Engineer: The target is a type II toxin-antitoxin system RelE/ParE family toxin from Trichonephila: MYTIVYAKTARDIFSNLCGRQKDHLELTKEKLVEDPYRHSKPLKGKDHKGVRSARFGRHRILLRVDQEMSQVTIVGGDDRGRVYLH

The starting nanobody, numbered sequentially along its chain, is: QVKLEESGGGLVQAGRSLRLSCAASEHLSGFTALGWFRQAPGKERESVAVIQVIDDSTSYADSVKGRFTISRDNAKKTLYLQMNSLKPEDTAVYYCAASRAGYIIEKSWGQGTQVTVSS

Predicted structure:
């Protein structure tokens, strides 16, 4: 069981979601709490070591897993295929 | 850099209790997780207990559940590990750790305190 936290630079990345998009985000977070490795995939790219991606609709959550501390850190996300890491 | 300093270790008979303390140089609320880890001779370091700063939820290694309790005192900037019903198998160097979750996960470690449990 993992605890989800947001990186400081990623705190507001999904603040403009509403309705069904927000519901999909929360459902995806519940899956990540249960098993982040099962419900995410390694992010491709040479500069993204240790970053994983989970989809909800056309959006993605970018995350890191700290198994020792039982934490999932949301580090970024995208809309329509753009990836923003901060 | 955050400084973490463990204390409270020592030699103790099996069945007895010890309380470890970890003094931090910063407010504990600035971290995302705090934990106790241990390393016995010839073994890899293992997680013993973790507390999540956001909601104070706790997790424990199966070998210590029901015997050990992690807690913190924000005013004193101190993390604790109460260790009851100690067993020889609990003998290890115990480390305090604190993590900050950013784009990179930053973990800081104390120097460790020895706990030796004799039968």
């Amino acid at each position: 069981m993992y605890t989800i936290v947001y990186a400081k630079t990623a705190r507001d990345i999904f603040s403009n979601l509403c309705g069904r998009q927000k519901d999909h985000l929360e459902l995806t977070k519940e899956k990540l709490v249960e098993d982040p490795y099962r419900h995410s995939k390694p992010l491709k790219g040479k500069d993204h070591k240790g970053v994983r991606s989970a989809r909800f609709g056309r959006h993605r959550i970018l995350l890191r897993v700290d198994q020792e501390m039982s934490q999932v850190t949301i580090v970024g996300g995208d809309d329509r295929g753009r990836v923003y890491l901060h | 850099q955050v400084k973490l300093e463990e204390s409270g270790g020592g030699l103790v008979q099996a069945g007895r209790s010890l309380r470890l303390s970890c003094a931090a140089s910063e407010h504990l609320s600035g971290f995302t997780a705090l934990g106790w880890f241990r390393q016995a001779p010839g073994k890899e370091r293992e997680s013993v207990a973790v507390i999540q700063v956001i909601d104070d939820s706790t997790s424990y290694a199966d070998s210590v559940k029901g015997r050990f309790t992690i807690s913190r005192d924000n005013a004193k900037k101190t993390l604790y590990l109460q260790m009851n019903s100690l067993k020889p198998e609990d003998t290890a160097v115990y480390y305090c750790a604190a993590s900050r979750a950013g784009y990179i996960i930053e973990k800081s470690w104390g120097q460790g305190t020895q706990v030796t449990v004799s039968s």

Analyst: All structures and binding outcomes here are predictions, with no measured affinity behind them.

Engineer: What does A97→K do in the binder's CDR3?

Analyst: The modelled interaction gets weaker. Alanine only grazes target M69, and with lysine the complex has no reliable placement. A long, charged side chain may fit poorly there, so A97 stays.

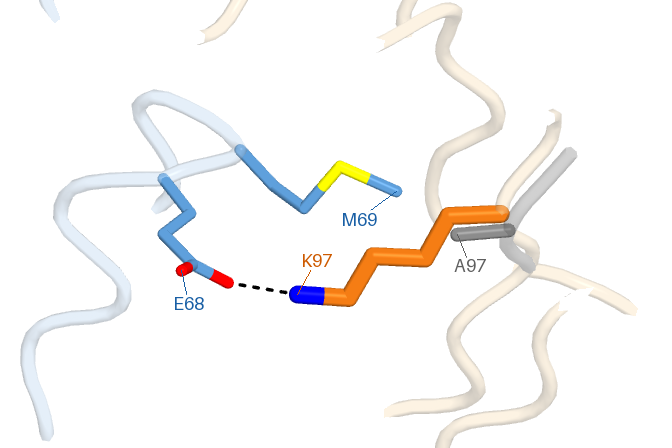
A97→K is shown near target E68 and M69, with the old side chain gray, the new one orange and target residues blue. The close-ups each come from a single predicted structure, whose polar contacts are dashed; a bond that most other predictions lack is treated as absent in the text.

Engineer: And K107→P, further along CDR3?

Analyst: That is expected to hurt badly. Lysine forms salt bridges with target D66 and E68 and rests against M69. Proline loses that charge and reach while constraining the backbone, which may explain why no dependable pose emerges.

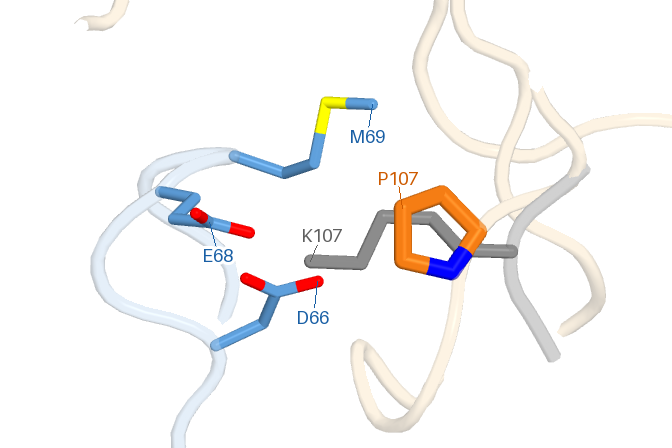
K107→P is overlaid on the parent pose beside target D66, E68 and M69.

Engineer: What about K107→F?

Analyst: Predicted binding is much weaker, and the docking is uncertain. Phenylalanine could cover target M69, but it offers the acidic D66 and E68 no polar partner in place of lysine.

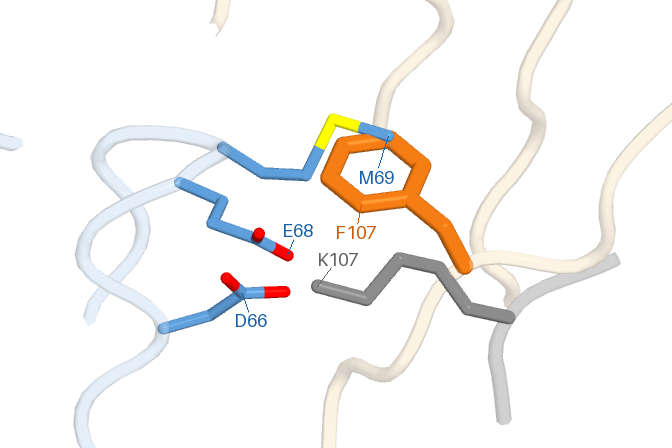
K107→F is overlaid on the parent pose with target D66, E68 and M69.

Engineer: How does S99→R in CDR3 fare?

Analyst: The modelled interaction gets stronger, making this the parent sequence. Serine just lies against target M69. Arginine keeps that contact, forms a salt bridge with D66 and hydrogen-bonds to Q71 and T73, so its long reach and charged tip probably suit this polar patch. Binder A101 shifts from target T73 to V5, which binder T32 also meets, and framework S47 gains a hydrogen bond to the backbone of target E68.

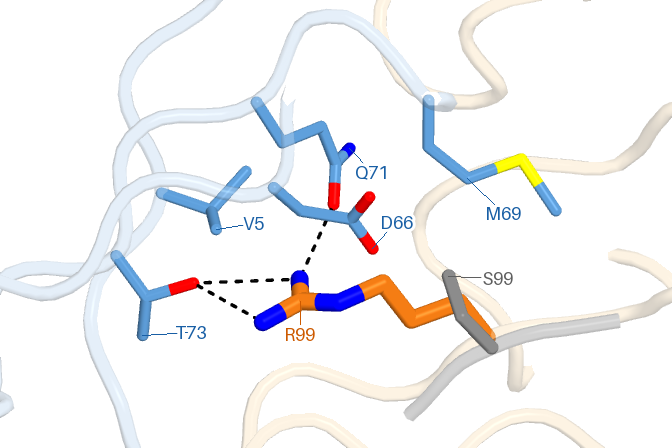
S99→R is shown among target V5, D66, M69, Q71 and T73.

Engineer: On that parent, what does K107→R do?

Analyst: It is expected to hurt, so lysine stays. Arginine retains the salt bridges to target D66 and E68 and the contact with M69. Binder R45 even gains a salt bridge to E68, and binder R99 leans on target Q71. These contacts don't explain the decline.

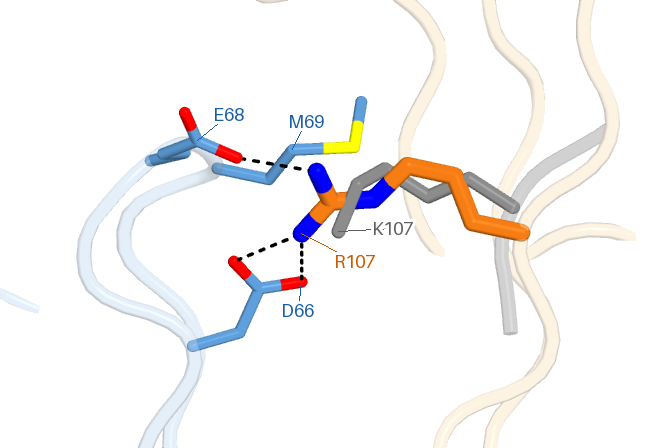
K107→R is shown beside target D66, E68 and M69.

Engineer: What happens with G102→P in CDR3?

Analyst: The modelled interaction weakens sharply. Glycine skims target A7, T73 and V75, while the proline candidate has no trustworthy pose. Its ring may prevent a backbone shape the loop needs.

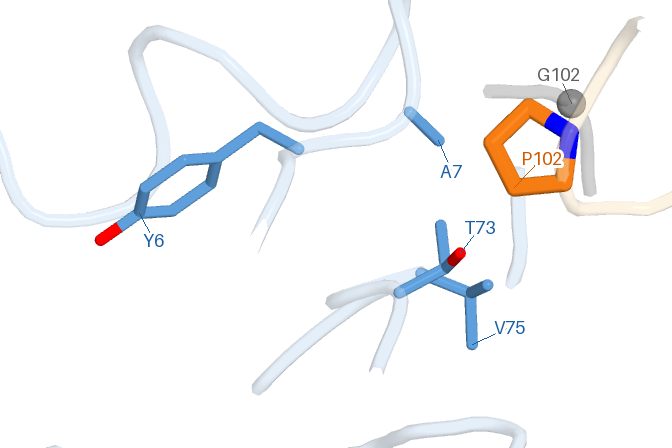
G102→P is shown near target Y6, A7, T73 and V75.

Engineer: How about T32→S/D55→N/G102→S, across all three CDRs?

Analyst: Together they are expected to help, and this candidate becomes the parent sequence. S32 keeps threonine's backbone and side-chain hydrogen bonds to target Q71 but loses its contact with V5. N55 brushes target T3, where aspartate had no steady contact, and S102 skims the same residues as glycine. Binder Q52 gains contact with target Q71, and binder Y103 with target H86. No single mutation can be credited.

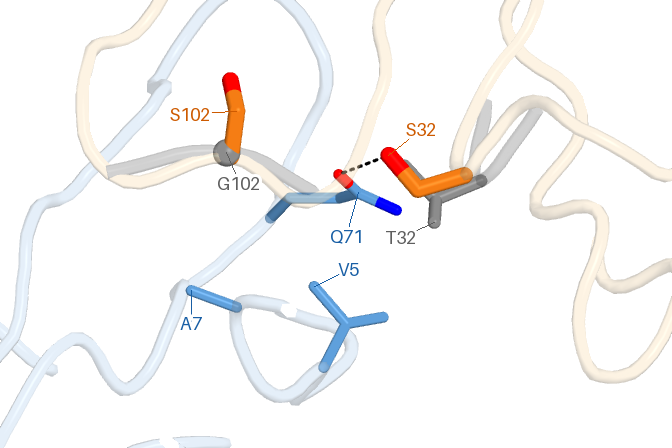
T32→S and G102→S are shown with target V5, A7 and Q71.

Engineer: What comes of G35→K/A97→G/I105→L?

Analyst: Predicted binding drops steeply, with no settled pose. In the parent, G35 in CDR1 and A97 lie at the fringe of target M69, while I105 in CDR3 rests along target R64, V65 and D66. Lysine could crowd the site or leucine could alter the fit, but their effects can't be separated.

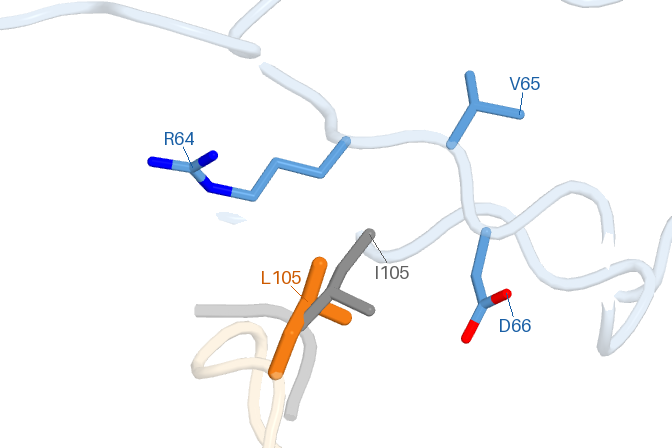
I105→L is overlaid on the parent pose against target R64, V65 and D66.

Engineer: And A98→F in CDR3?

Analyst: The modelled interaction is essentially unchanged, and the parent keeps alanine. Both side chains only graze target M69, so the ring appears to add little useful contact.

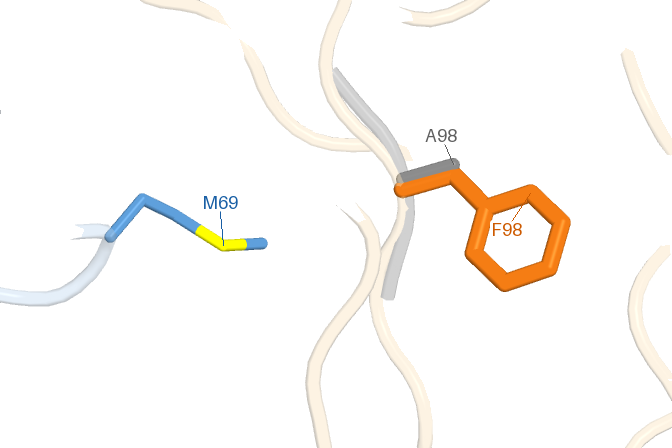
A98→F is shown near target M69.

Engineer: What does L34→V/S102→A/K107→P give?

Analyst: A much weaker modelled interaction, with uncertain docking. L34 in CDR1 and S102 make only glancing contacts in the parent, whereas K107 engages target D66, E68 and M69. Proline there was already damaging alone, making it a likely contributor.

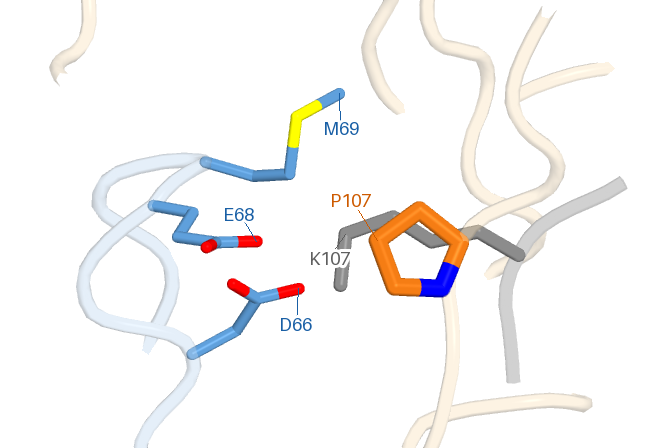
K107→P is shown with target D66, E68 and M69.

Engineer: What about G35→H by itself?

Analyst: It is expected to hurt severely. Glycine sits just within reach of target M69, and histidine leaves the complex without a reliable arrangement. There may simply be no room for a large side chain.

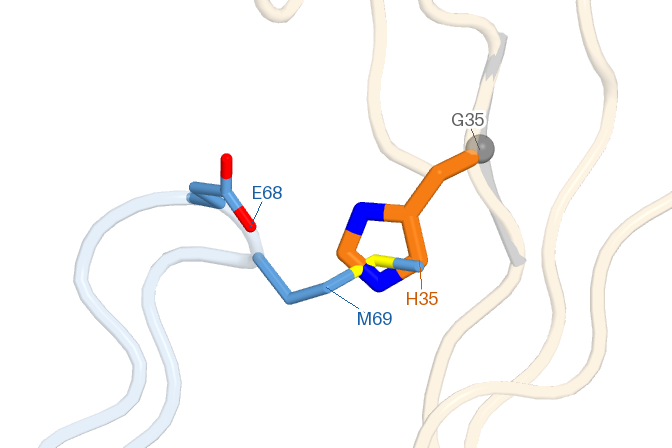
G35→H is overlaid on the parent pose near target E68 and M69.

Engineer: How does A33→Q/L34→W/G35→F in CDR1 turn out?

Analyst: The modelled interaction gets far weaker, and no convincing pose appears. Binder A33 normally nestles against target M69 and Q71, with L34 and G35 at the edge of M69. Enlarging all three plausibly crowds that spot, though the blame can't be assigned to one.

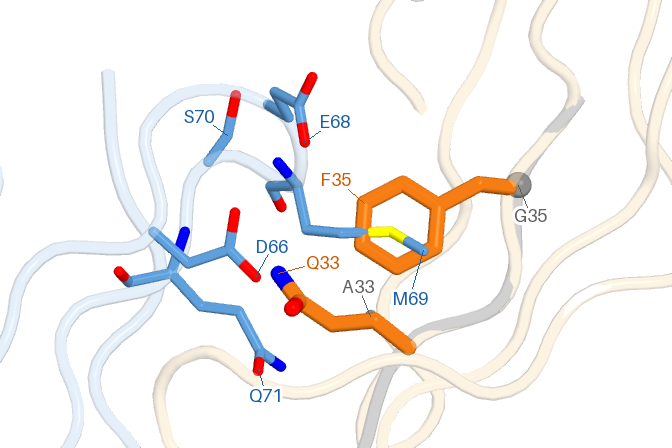
A33→Q and G35→F are overlaid on the parent pose with target D66, E68, M69, S70 and Q71.

Engineer: And A33→S alone?

Analyst: Predicted binding weakens, so alanine stays. Serine still meets target M69 but loses Q71. Binder Q52 also stops resting against Q71, and binder R99 against M69. The added hydroxyl seems to disturb a close fit that suits a plain methyl group.

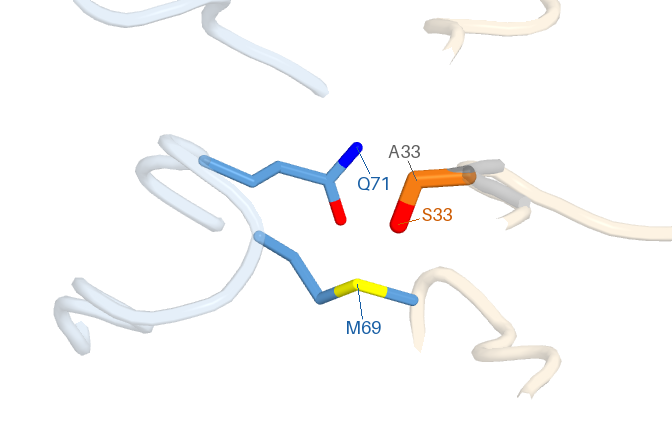
A33→S is shown beside target M69 and Q71.

Engineer: What does K107→Y do?

Analyst: This one is expected to help, and it becomes the parent sequence. Lysine's salt bridges to target D66 and E68 disappear, but tyrosine hydrogen-bonds to D66 and lies against both D66 and M69. Binder S47 gains close contact with target E68, while binder R99 loses some with D66. A ring with a polar tip may suit this mixed surface. Phenylalanine lacks that tip, although it was tried on a different parent, so the hydroxyl's role is an inference.

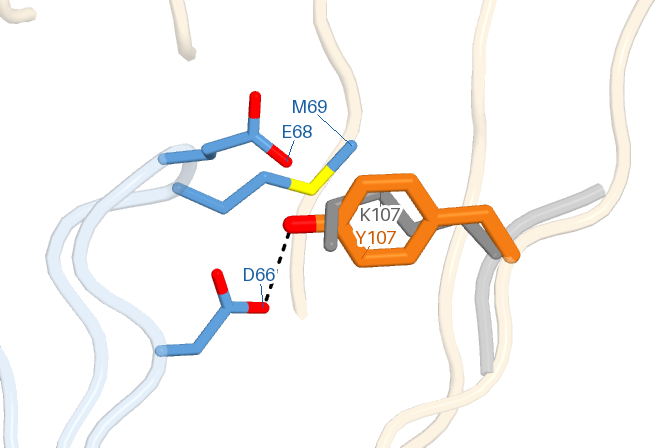
K107→Y is shown with target D66, E68 and M69.

Engineer: From there, how does S32→A/A98→K/I105→V fare?

Analyst: The modelled interaction weakens greatly and the placement becomes unreliable. Alanine lacks the hydroxyl that S32 offers target Q71, lysine adds charge at a position near target M69, and valine shortens the side chain resting on target R64 and D66. Any of these could contribute.

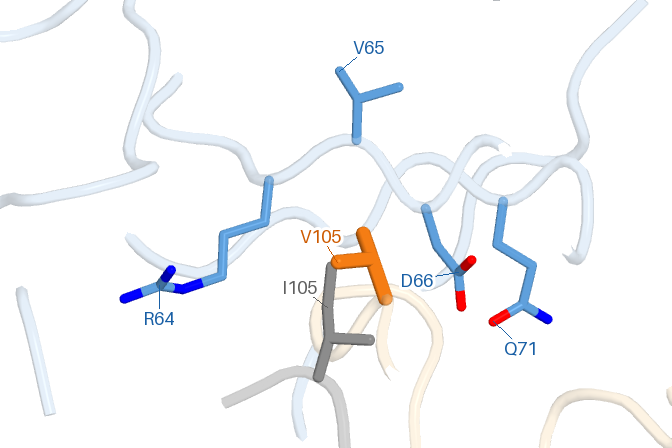
I105→V is overlaid on the parent pose beside target R64, V65, D66 and Q71.

Engineer: What about S32→D/Q52→L/I105→Y?

Analyst: That combination is expected to hurt heavily, with no dependable pose. Q52 in CDR2 touches target T3 and hydrogen-bonds to Q71 and the backbone of M69 and S70, bonds that leucine's side chain cannot make. Aspartate also brings charge next to target Q71, and tyrosine adds bulk by R64 and D66, so the cause remains unresolved.

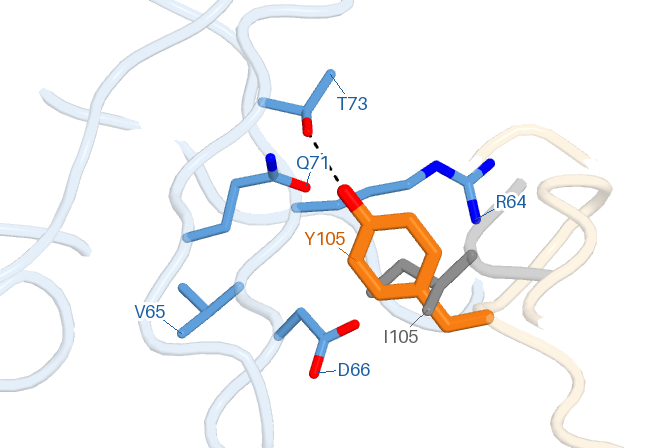
I105→Y is shown with target R64, V65, D66, Q71 and T73.

Engineer: And L34→R/S102→A/I105→K?

Analyst: Predicted binding is far weaker. K105 forms a salt bridge with target E68 but gives up isoleucine's contacts with R64 and D66. R34 grazes target M69 just as leucine did, A102 loses its light touch on target V75, and binder A101 leaves target V5. The new salt bridge apparently cannot offset the other changes, and the parent stays.

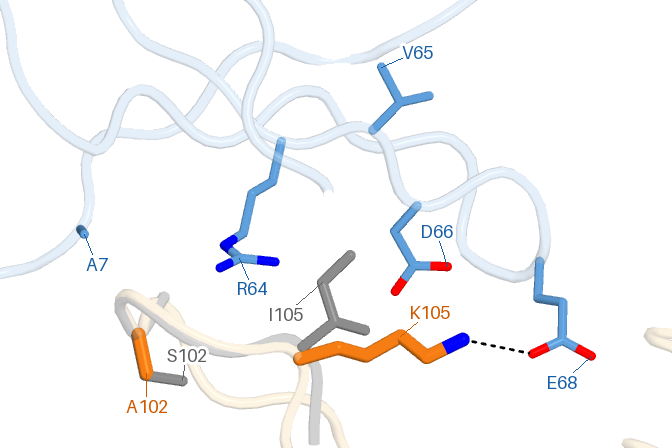
I105→K and S102→A are shown with target A7, R64, V65, D66 and E68.

Engineer: Which design comes out best overall?

Analyst: The one carrying T32→S/D55→N/S99→R/G102→S/K107→Y. Its modelled interaction is far stronger than the starting nanobody's, and its interface is confidently predicted.

Its sequence is: QVKLEESGGGLVQAGRSLRLSCAASEHLSGFSALGWFRQAPGKERESVAVIQVINDSTSYADSVKGRFTISRDNAKKTLYLQMNSLKPEDTAVYYCAARRASYIIEYSWGQGTQVTVSS

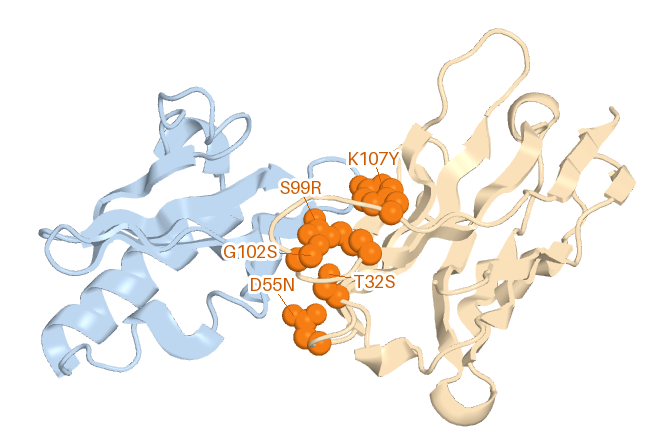
The final complex shows the target in pale blue and the binder in pale orange, with side chains that differ from the start as orange spheres.

Engineer: So what does this target want from a binder?

Analyst: The predictions favor a close fit around the target's M69 loop, with polar partners on the neighboring strands. Binder A33, F37, V50, R99 and Y107 surround M69. Target D66 is well served by a long, positive arginine at 99, which also reaches target T73, and a hydrogen-bonding tyrosine at 107.

Binder S32 and Q52 supply hydrogen bonds to target Q71, and binder S47 to the backbone of target E68. In CDR3, A101 meets target V5 and pairs its backbone with that of K8, Y103 bonds to target R64 through backbone and covers V75, and I105 rests on R64 and D66. Isoleucine is the cautious choice at 105, although its replacements were only tried alongside other mutations.

The predictions also favor keeping alanine at binder positions 33 and 97 and glycine at 35. They argue against proline at 102 or 107, and against phenylalanine or arginine at 107 in the backgrounds tried. An extra salt bridge alone is no assurance of stronger predicted binding.